User: The target is a YCII-related domain-containing protein: MQFLLLVYLDATLLDTLPDGEADSMMRHCFANADVMHQQGQLLQAQQLEPATTARSVRVRSGAVRVSDGPFAETKEVLGGFNLIEAADMDEALRIAATFPWAATGCIEVRPVRDMHAVRRQVGAPAGDLSVQRHNVSVTSPNASGNVDAA

The starting design is a 72-residue minibinder: SDDFEELLEEMEEAAKGDEPGPIFRALERIYRVRYERAESDEERREVIEAGRLQLEAMRELAERARRASSDS

Structure prediction before any mutation:
Amino acid sequence: MQFLLLVYLDATLLDTLPDGEADSMMRHCFANADVMHQQGQLLQAQQLEPATTARSVRVRSGAVRVSDGPFAETKEVLGGFNLIEAADMDEALRIAATFPWAATGCIEVRPVRDMHAVRRQVGAPAGDLSVQRHNVSVTSPNASGNVDAA
Amino acid sequence: SDDFEELLEEMEEAAKGDEPGPIFRALERIYRVRYERAESDEERREVIEAGRLQLEAMRELAERARRASSDS
Repeated sequence: MQFLLLVYLDATLLDTLPDGEADSMMRHCFANADVMHQQGQLLQAQQLEPATTARSVRVRSGAVRVSDGPFAETKEVLGGFNLIEAADMDEALRIAATFPWAATGCIEVRPVRDMHAVRRQVGAPAGDLSVQRHNVSVTSPNASGNVDAA
Repeated sequence: SDDFEELLEEMEEAAKGDEPGPIFRALERIYRVRYERAESDEERREVIEAGRLQLEAMRELAERARRASSDS
């Protein structure tokens, strides 16, 4: 089963770390991500630019509205994601707990829907919108590090 | 509390390891801050339990990595 790990970070906790320790956390996350990717557990990982770079788009009454910032303002701010393969939710939660960023915020674990089943249910043609393991493998050096911040 | 001091001692011991020692120093610092910020005994217990669960998960991951390495 695939699970999306949404990494939310509390900057007030991250700011307590000396630069050398923050760098060490990042290097550890890169090393773990590389191992998990080679073992087929990590399919994709990305860090996001700071939330100050975000824009939100809504369409209301036929109008497009663009606002600065993330769609929700919270103490814990979305900083990245990991797409993982796990047998069940319990295993996905254990994997999430191995990321140091679980201590500096919150990691939301969400099962990914079976899109083949959804397509059949609504009468849509079969397609392939799933993440390709092959493509993720090609991009893994940076992708695995950015979010395993992990 | 005695439980929190025990957690910190476990993290300090983990930080002395060859690898991933530096990560456990960072985690110890984070859990101290979270414990100090907690406003109730219930929140303090939750911080301690979170630290124990994370330490256990990371130790299990490290153990699996060592076994995989030695089997090659």

Where does it sit?

Model: On a mostly helical patch. The binder's helix 2 lays Ile23, Ala26, Leu27, Ile30 and Val33 across a largely hydrophobic surface that includes the target's Leu13, Leu17, Met25, Pro100 and Ala103. Helix 3 meets target Ala97, Thr98 and Phe99. All structures and outcomes here are model predictions, untested by experiment.

User: The first step combines Gln54Pro and Leu61Met. Binder Gln54 hydrogen-bonds to the backbone of target Ala97 and Phe99, and Leu61 rests on target Thr98. Better, worse or tie?

Model: Predicted far worse, so the starting design remains the incumbent, the best so far. Met61 still reaches target Thr98, but Pro54 only grazes Ala97. Proline cannot donate those hydrogen bonds and may distort helix 3, making it the likelier cause.

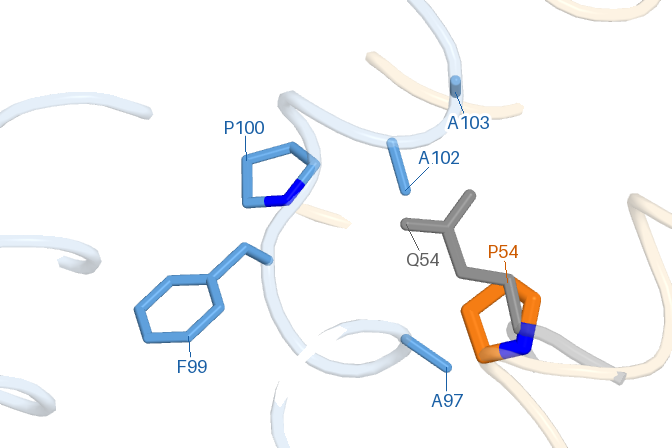
Gln54Pro, with the old side chain gray, the new one orange, and target residues including Ala97 and Phe99 blue. These views use one predicted model apiece and draw its polar contacts as dashes; the text follows the consensus of the predictions, so the two can differ.

User: Do Val33Ala and Gln54Arg tighten or loosen the modelled complex? Val33 touches target Leu13 and Thr16, and Gln54 makes those backbone bonds.

Model: They loosen it greatly in the model. The binder cannot be placed reliably, so there are no new contacts to interpret. Alanine may cover too little hydrophobic surface, or arginine may not fit glutamine's place.

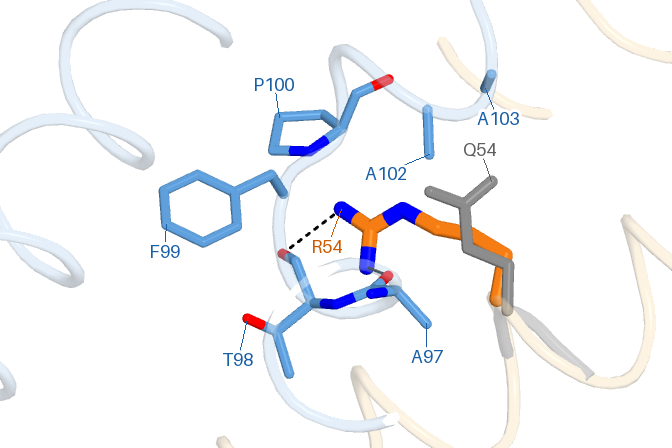
Gln54Arg beside target Ala97, Thr98 and Phe99.

User: I only have budget for variants predicted to bind better. Does Arg34His with Gln54Lys qualify? Like Gln54, Arg34 bonds to the target backbone, at Ala103, and it also touches target Leu13.

Model: It doesn't; predicted binding falls sharply, again without a trustworthy structure. Replacing both hydrogen-bond donors may remove important anchors, though their effects cannot be separated.

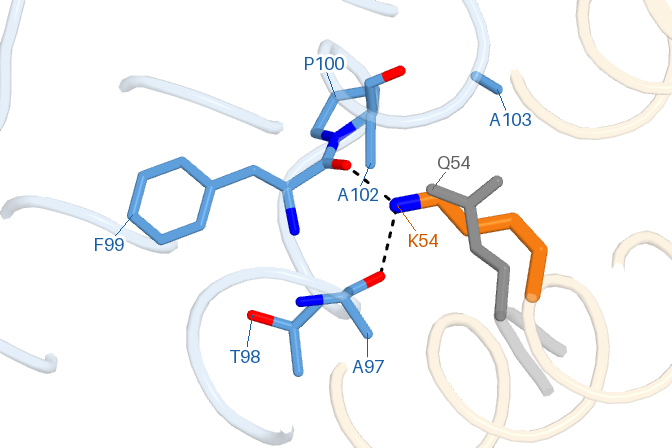
Gln54Lys near target Ala97, Phe99 and Ala103.

User: How do Tyr31Arg and Leu61Ile affect recognition? Tyr31 lies against target Ala103, and Leu61 against target Thr98.

Model: Predicted recognition suffers. Ile61 keeps target Thr98 and adds Asn32, but Arg31 hardly reaches target Ala103. A flexible, charged side chain may cover that small nonpolar residue less well than a ring does.

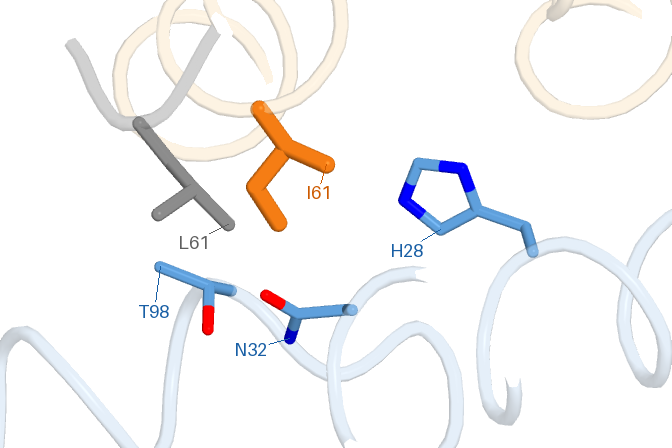
Leu61Ile with target Asn32 and Thr98.

User: Tag Pro22Met plus Arg29Asn as better, worse or tie. Pro22 grazes target Ser24, while Arg29 touches target Leu17 and Pro18 and forms a salt bridge with Glu21.

Model: A predicted tie, so neither is kept. Met22 settles against target Ser24, and Asn29 hydrogen-bonds to target Glu21. New polar contacts, including a salt bridge from binder Glu19 to target Arg27, may offset the lost one.

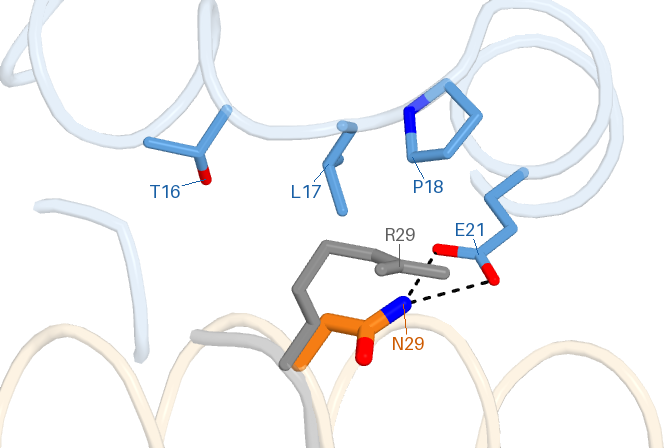
Arg29Asn near target Leu17, Pro18 and Glu21.

User: Ala26 touches target Met25, and Met58 touches target Thr98. Do Ala26Pro and Met58Tyr tighten or loosen the predicted complex?

Model: They tighten the modelled complex, and both join the incumbent. Pro26 covers target Leu17 as well as Met25, while Tyr58 keeps the packing on target Thr98 and adds a hydrogen bond to its backbone. Binder Glu19 and Pro22 also gain contact with target His28. Either the wider nonpolar contact or the new bond could explain the gain.

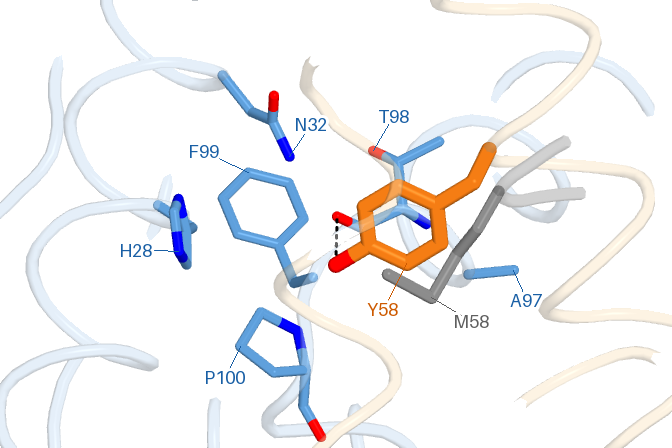
Met58Tyr beside target Thr98 and its neighbours.

User: Does Ile23His with Arg64Asn earn a place in my budget? Ile23 nestles among target Met25, His28 and Pro100; Arg64 only skims target Gln39, Gln41 and Glu91.

Model: It doesn't; predicted binding goes down. His23 retains only target His28, which binder Glu19 and Pro22 let go, and Asn64 has no lasting partner. The more polar histidine probably suits this hydrophobic hollow poorly.

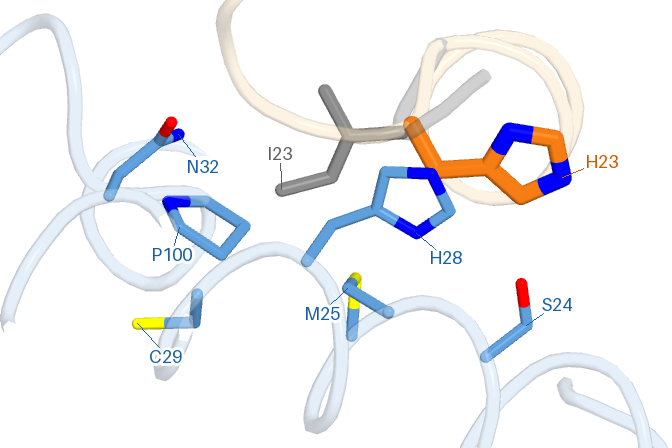
Ile23His among target Met25, His28 and Pro100.

User: What happens to recognition with Tyr31Ile and Ala65Thr? Tyr31 covers target Ala103, and Ala65 brushes target Val35 and Gln39.

Model: It suffers badly in the prediction. Thr65 gains packing against target Val35, but Ile31 makes no stable contact, and binder Glu60 loses its salt bridge to target Arg94. Isoleucine may lack tyrosine's reach, and threonine may displace helix 3.

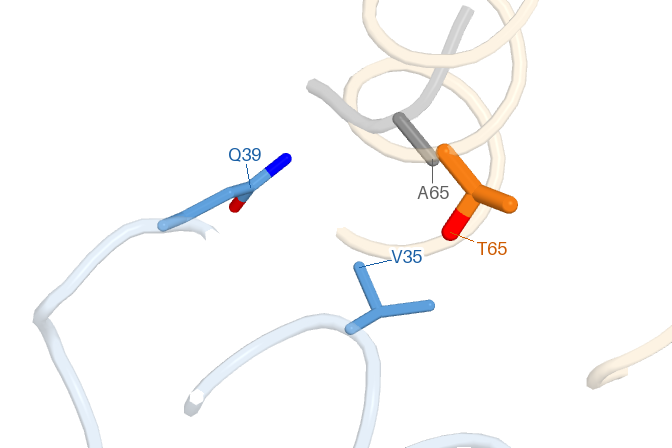
Ala65Thr facing target Val35 and Gln39.

User: Better, worse or tie for Leu27Phe with Arg29Glu? Leu27 sits on target Pro100, while Arg29 touches target Leu17 and pairs with Glu21.

Model: Far worse, by prediction. Phe27 spreads onto target Met25 and Ala103, but Glu29 merely brushes target Thr16. Since the variant with neutral Asn29 ties, repulsion from target Glu21 is a likelier explanation than the missing salt bridge alone. Phenylalanine's bulk could also contribute.

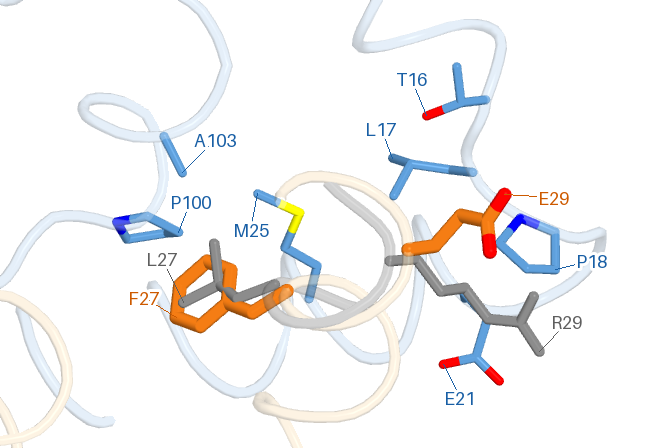
Leu27Phe and Arg29Glu with target Glu21, Met25, Pro100 and Ala103.

User: Is the modelled complex tighter or looser with Glu19Gln and Arg44Lys? Glu19 touches and hydrogen-bonds to target His28; Arg44 has no regular target partner.

Model: Neither; modelled binding is about unchanged, and the incumbent stays. Gln19 keeps both interactions and Lys44 remains uninvolved, suggesting that the contact with target His28 needs no negative charge.

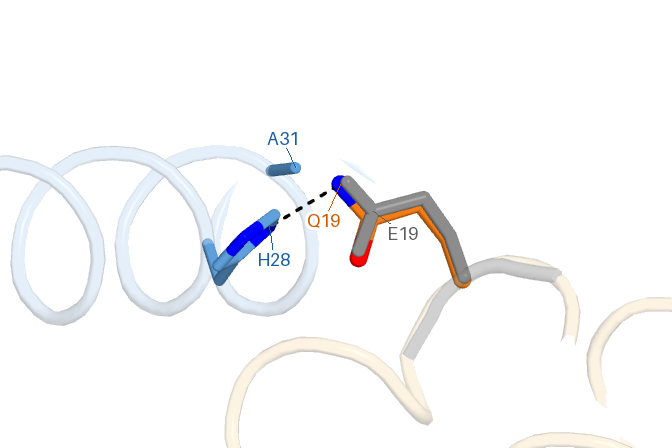
Glu19Gln beside target His28 and Ala31.

User: Would Leu61Asn with Arg64Lys qualify for my budget? In the incumbent, Leu61 touches target Asn32, Met36 and Thr98, and Arg64 skims target Gln39, Gln41 and Glu91.

Model: It qualifies; predicted binding goes up, and both mutations carry forward. Lys64 forms a salt bridge with target Glu91, Asn61 keeps target Thr98, and binder Pro20 now meets target Asn32. The charge pair plausibly helps, and a small polar residue at 61 may let the binder's loop settle closer.

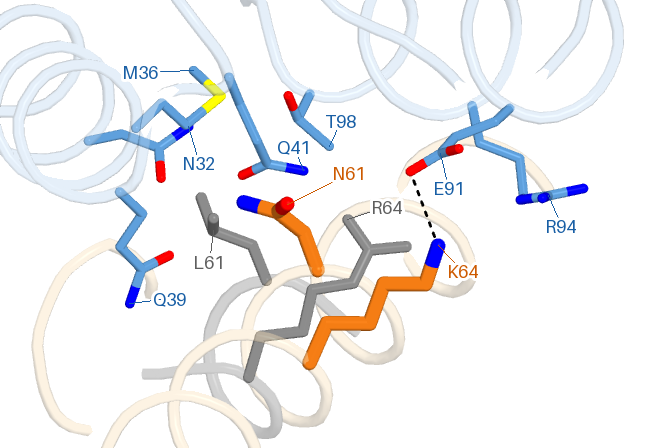
Leu61Asn and Arg64Lys with target Asn32, Glu91 and Thr98.

User: How does recognition respond to Asn61Leu with Ser70Ala? Asn61 rests on target Thr98, while Ser70 makes no consistent contact.

Model: Predicted recognition suffers. Leu61 still touches target Thr98, but binder Glu19, Pro20 and Ile23 lose target Ala31, Asn32 and Cys29, respectively. As Ala70 also stays off the target, this suggests that Asn61 itself matters, without quite isolating it.

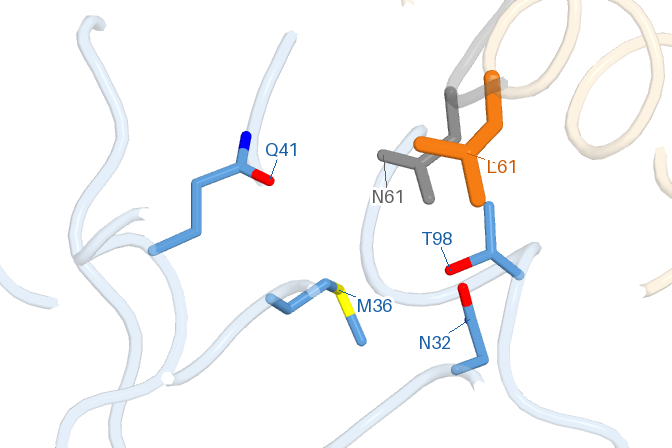
Asn61Leu near target Asn32, Met36 and Thr98.

User: Which tag fits Pro26Leu with Asn61Val: better, worse or tie? Pro26 contacts target Leu17, Glu21 and Met25, and Asn61 contacts target Thr98.

Model: Much worse in the model. Val61 keeps target Thr98, but Leu26 and binder Arg29 both lose target Leu17. Proline's compact shape may matter more here than hydrophobic bulk, although removing Asn61 may share the blame.

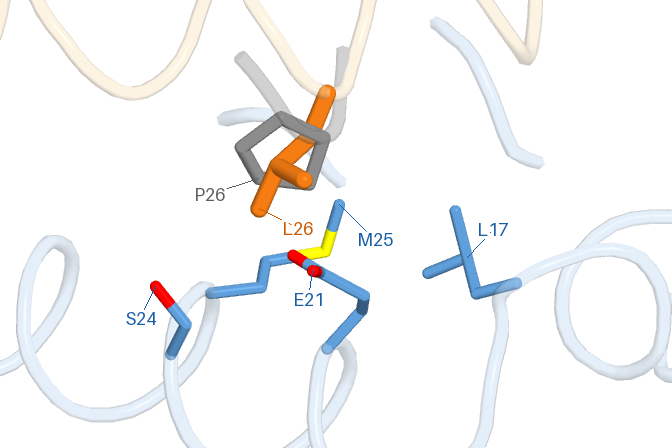
Pro26Leu against target Leu17, Glu21 and Met25.

User: Do Glu6Arg and Arg34Lys tighten or loosen the computed complex? Glu6 is off the interface in helix 1; Arg34 touches target Leu13 and bonds to the backbone of Ala103.

Model: Neither, as modelled, so the incumbent stands. Arg6 stays off the interface, and Lys34 reproduces both of arginine's interactions. Either long, positive hydrogen-bond donor seems to serve.

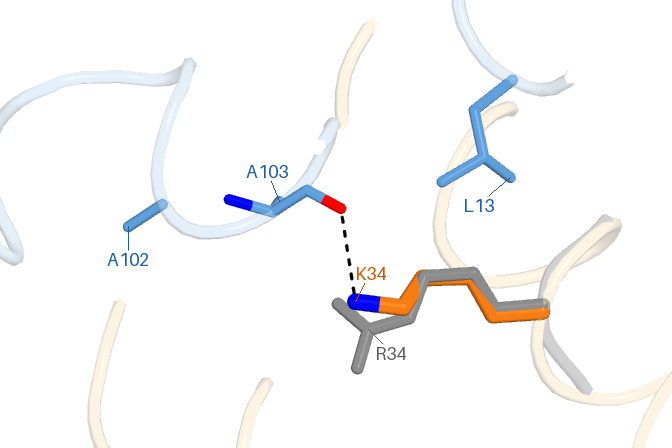
Arg34Lys with target Leu13, Ala102 and Ala103.

User: Neither Leu53 nor Ala62 in the binder has a persistent target contact. Does Leu53Phe with Ala62Asp merit my budget?

Model: It doesn't; expected binding drops. Phe53 reaches target Leu93, Arg94 and Ala97, while Asp62 finds no partner and binder Glu19 loses target His28 and Ala31. That loss, or aspartate's weak tendency to form helices, may outweigh the added packing.

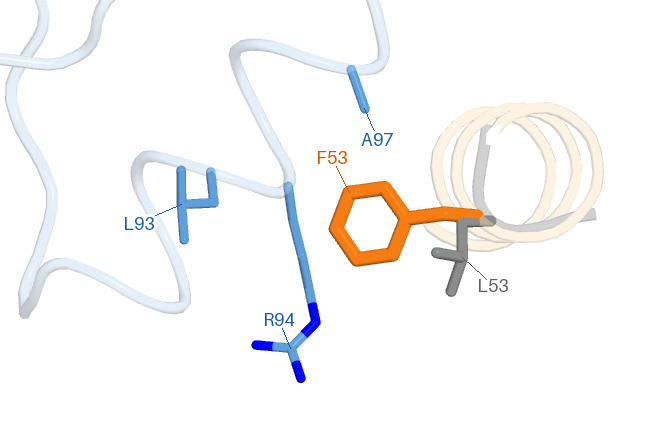
Leu53Phe beside target Leu93, Arg94 and Ala97.

User: Help me understand recognition with Pro26Ala and Asn61Gln. Pro26 spans target Leu17, Glu21 and Met25, and Asn61 meets target Thr98.

Model: Computed recognition suffers greatly. Ala26 holds only target Leu17. Gln61 keeps target Thr98, yet the contacts with target Cys29, Ala31 and Asn32 vanish, as they do with Leu61. Alanine probably fills too little space, and polarity alone may not suffice at 61.

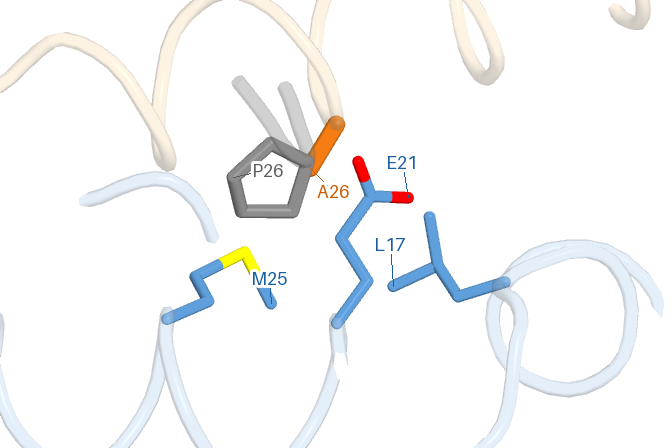
Pro26Ala facing target Leu17, Glu21 and Met25.

User: Pro20 touches target Asn32, and Ile30 touches target Leu17, Ala103 and Thr104. Is Pro20Leu with Ile30Pro better, worse or a tie?

Model: Predicted worse. Leu20 has no stable contact, its neighbour Glu19 releases target His28 and Ala31, and Pro30 loses target Ala103. Despite gains elsewhere, including a salt bridge from binder Arg37 to target Asp10, the pair may slacken the loop and strain helix 2.

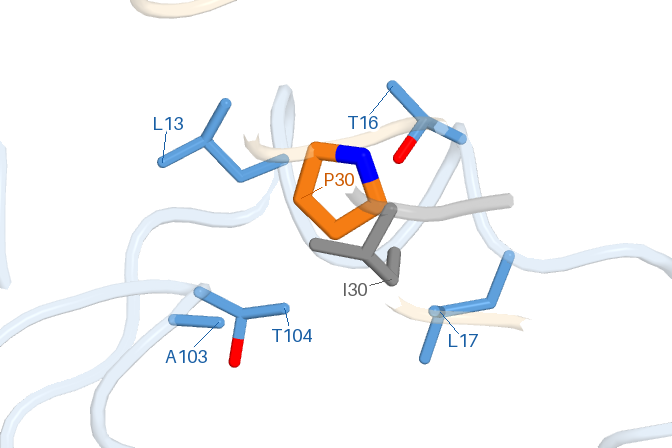
Ile30Pro among target Leu17, Ala103 and Thr104.

User: Which design comes out best overall?

Model: The incumbent carrying Ala26Pro, Met58Tyr, Leu61Asn and Arg64Lys: SDDFEELLEEMEEAAKGDEPGPIFRPLERIYRVRYERAESDEERREVIEAGRLQLEAYRENAEKARRASSDS

It is predicted to bind far better than the start, with a confidently modelled interface.

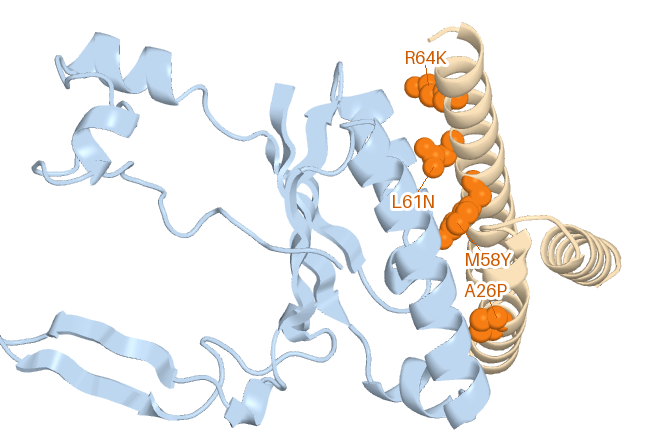
The final complex, with the target pale blue, the binder pale orange, and side chains that differ from the start as orange spheres.

User: So what does this target want from a binder?

Model: The predictions favor a closely fitted hydrophobic face on helix 2: Ile23 and Leu27 at target Pro100, compact Pro26 at target Leu17 and Met25, Ile30 and aromatic Tyr31 at target Ala103, and Val33 at target Leu13.

Around that face, they favor hydrogen bonds to the target backbone from Gln54, Tyr58, Arg37 and either arginine or lysine at 34. Binder Arg29, Glu60 and Lys64 complement the charges of target Glu21, Arg94 and Glu91. Small, polar asparagine appears best among the residues tried at 61, and glutamate or glutamine at 19 can hold target His28.

They disfavor variants that replace Gln54 or Tyr31, put histidine at 23, or bring a negative charge to 29. Proline depends on location: it suits position 26, early in its helix, but appears in poorer designs at 30 and 54. Extra bulk can also add local contacts while others disappear, as in the Phe27 and Phe53 variants. Because the mutations come in pairs, these preferences for single positions remain inferences.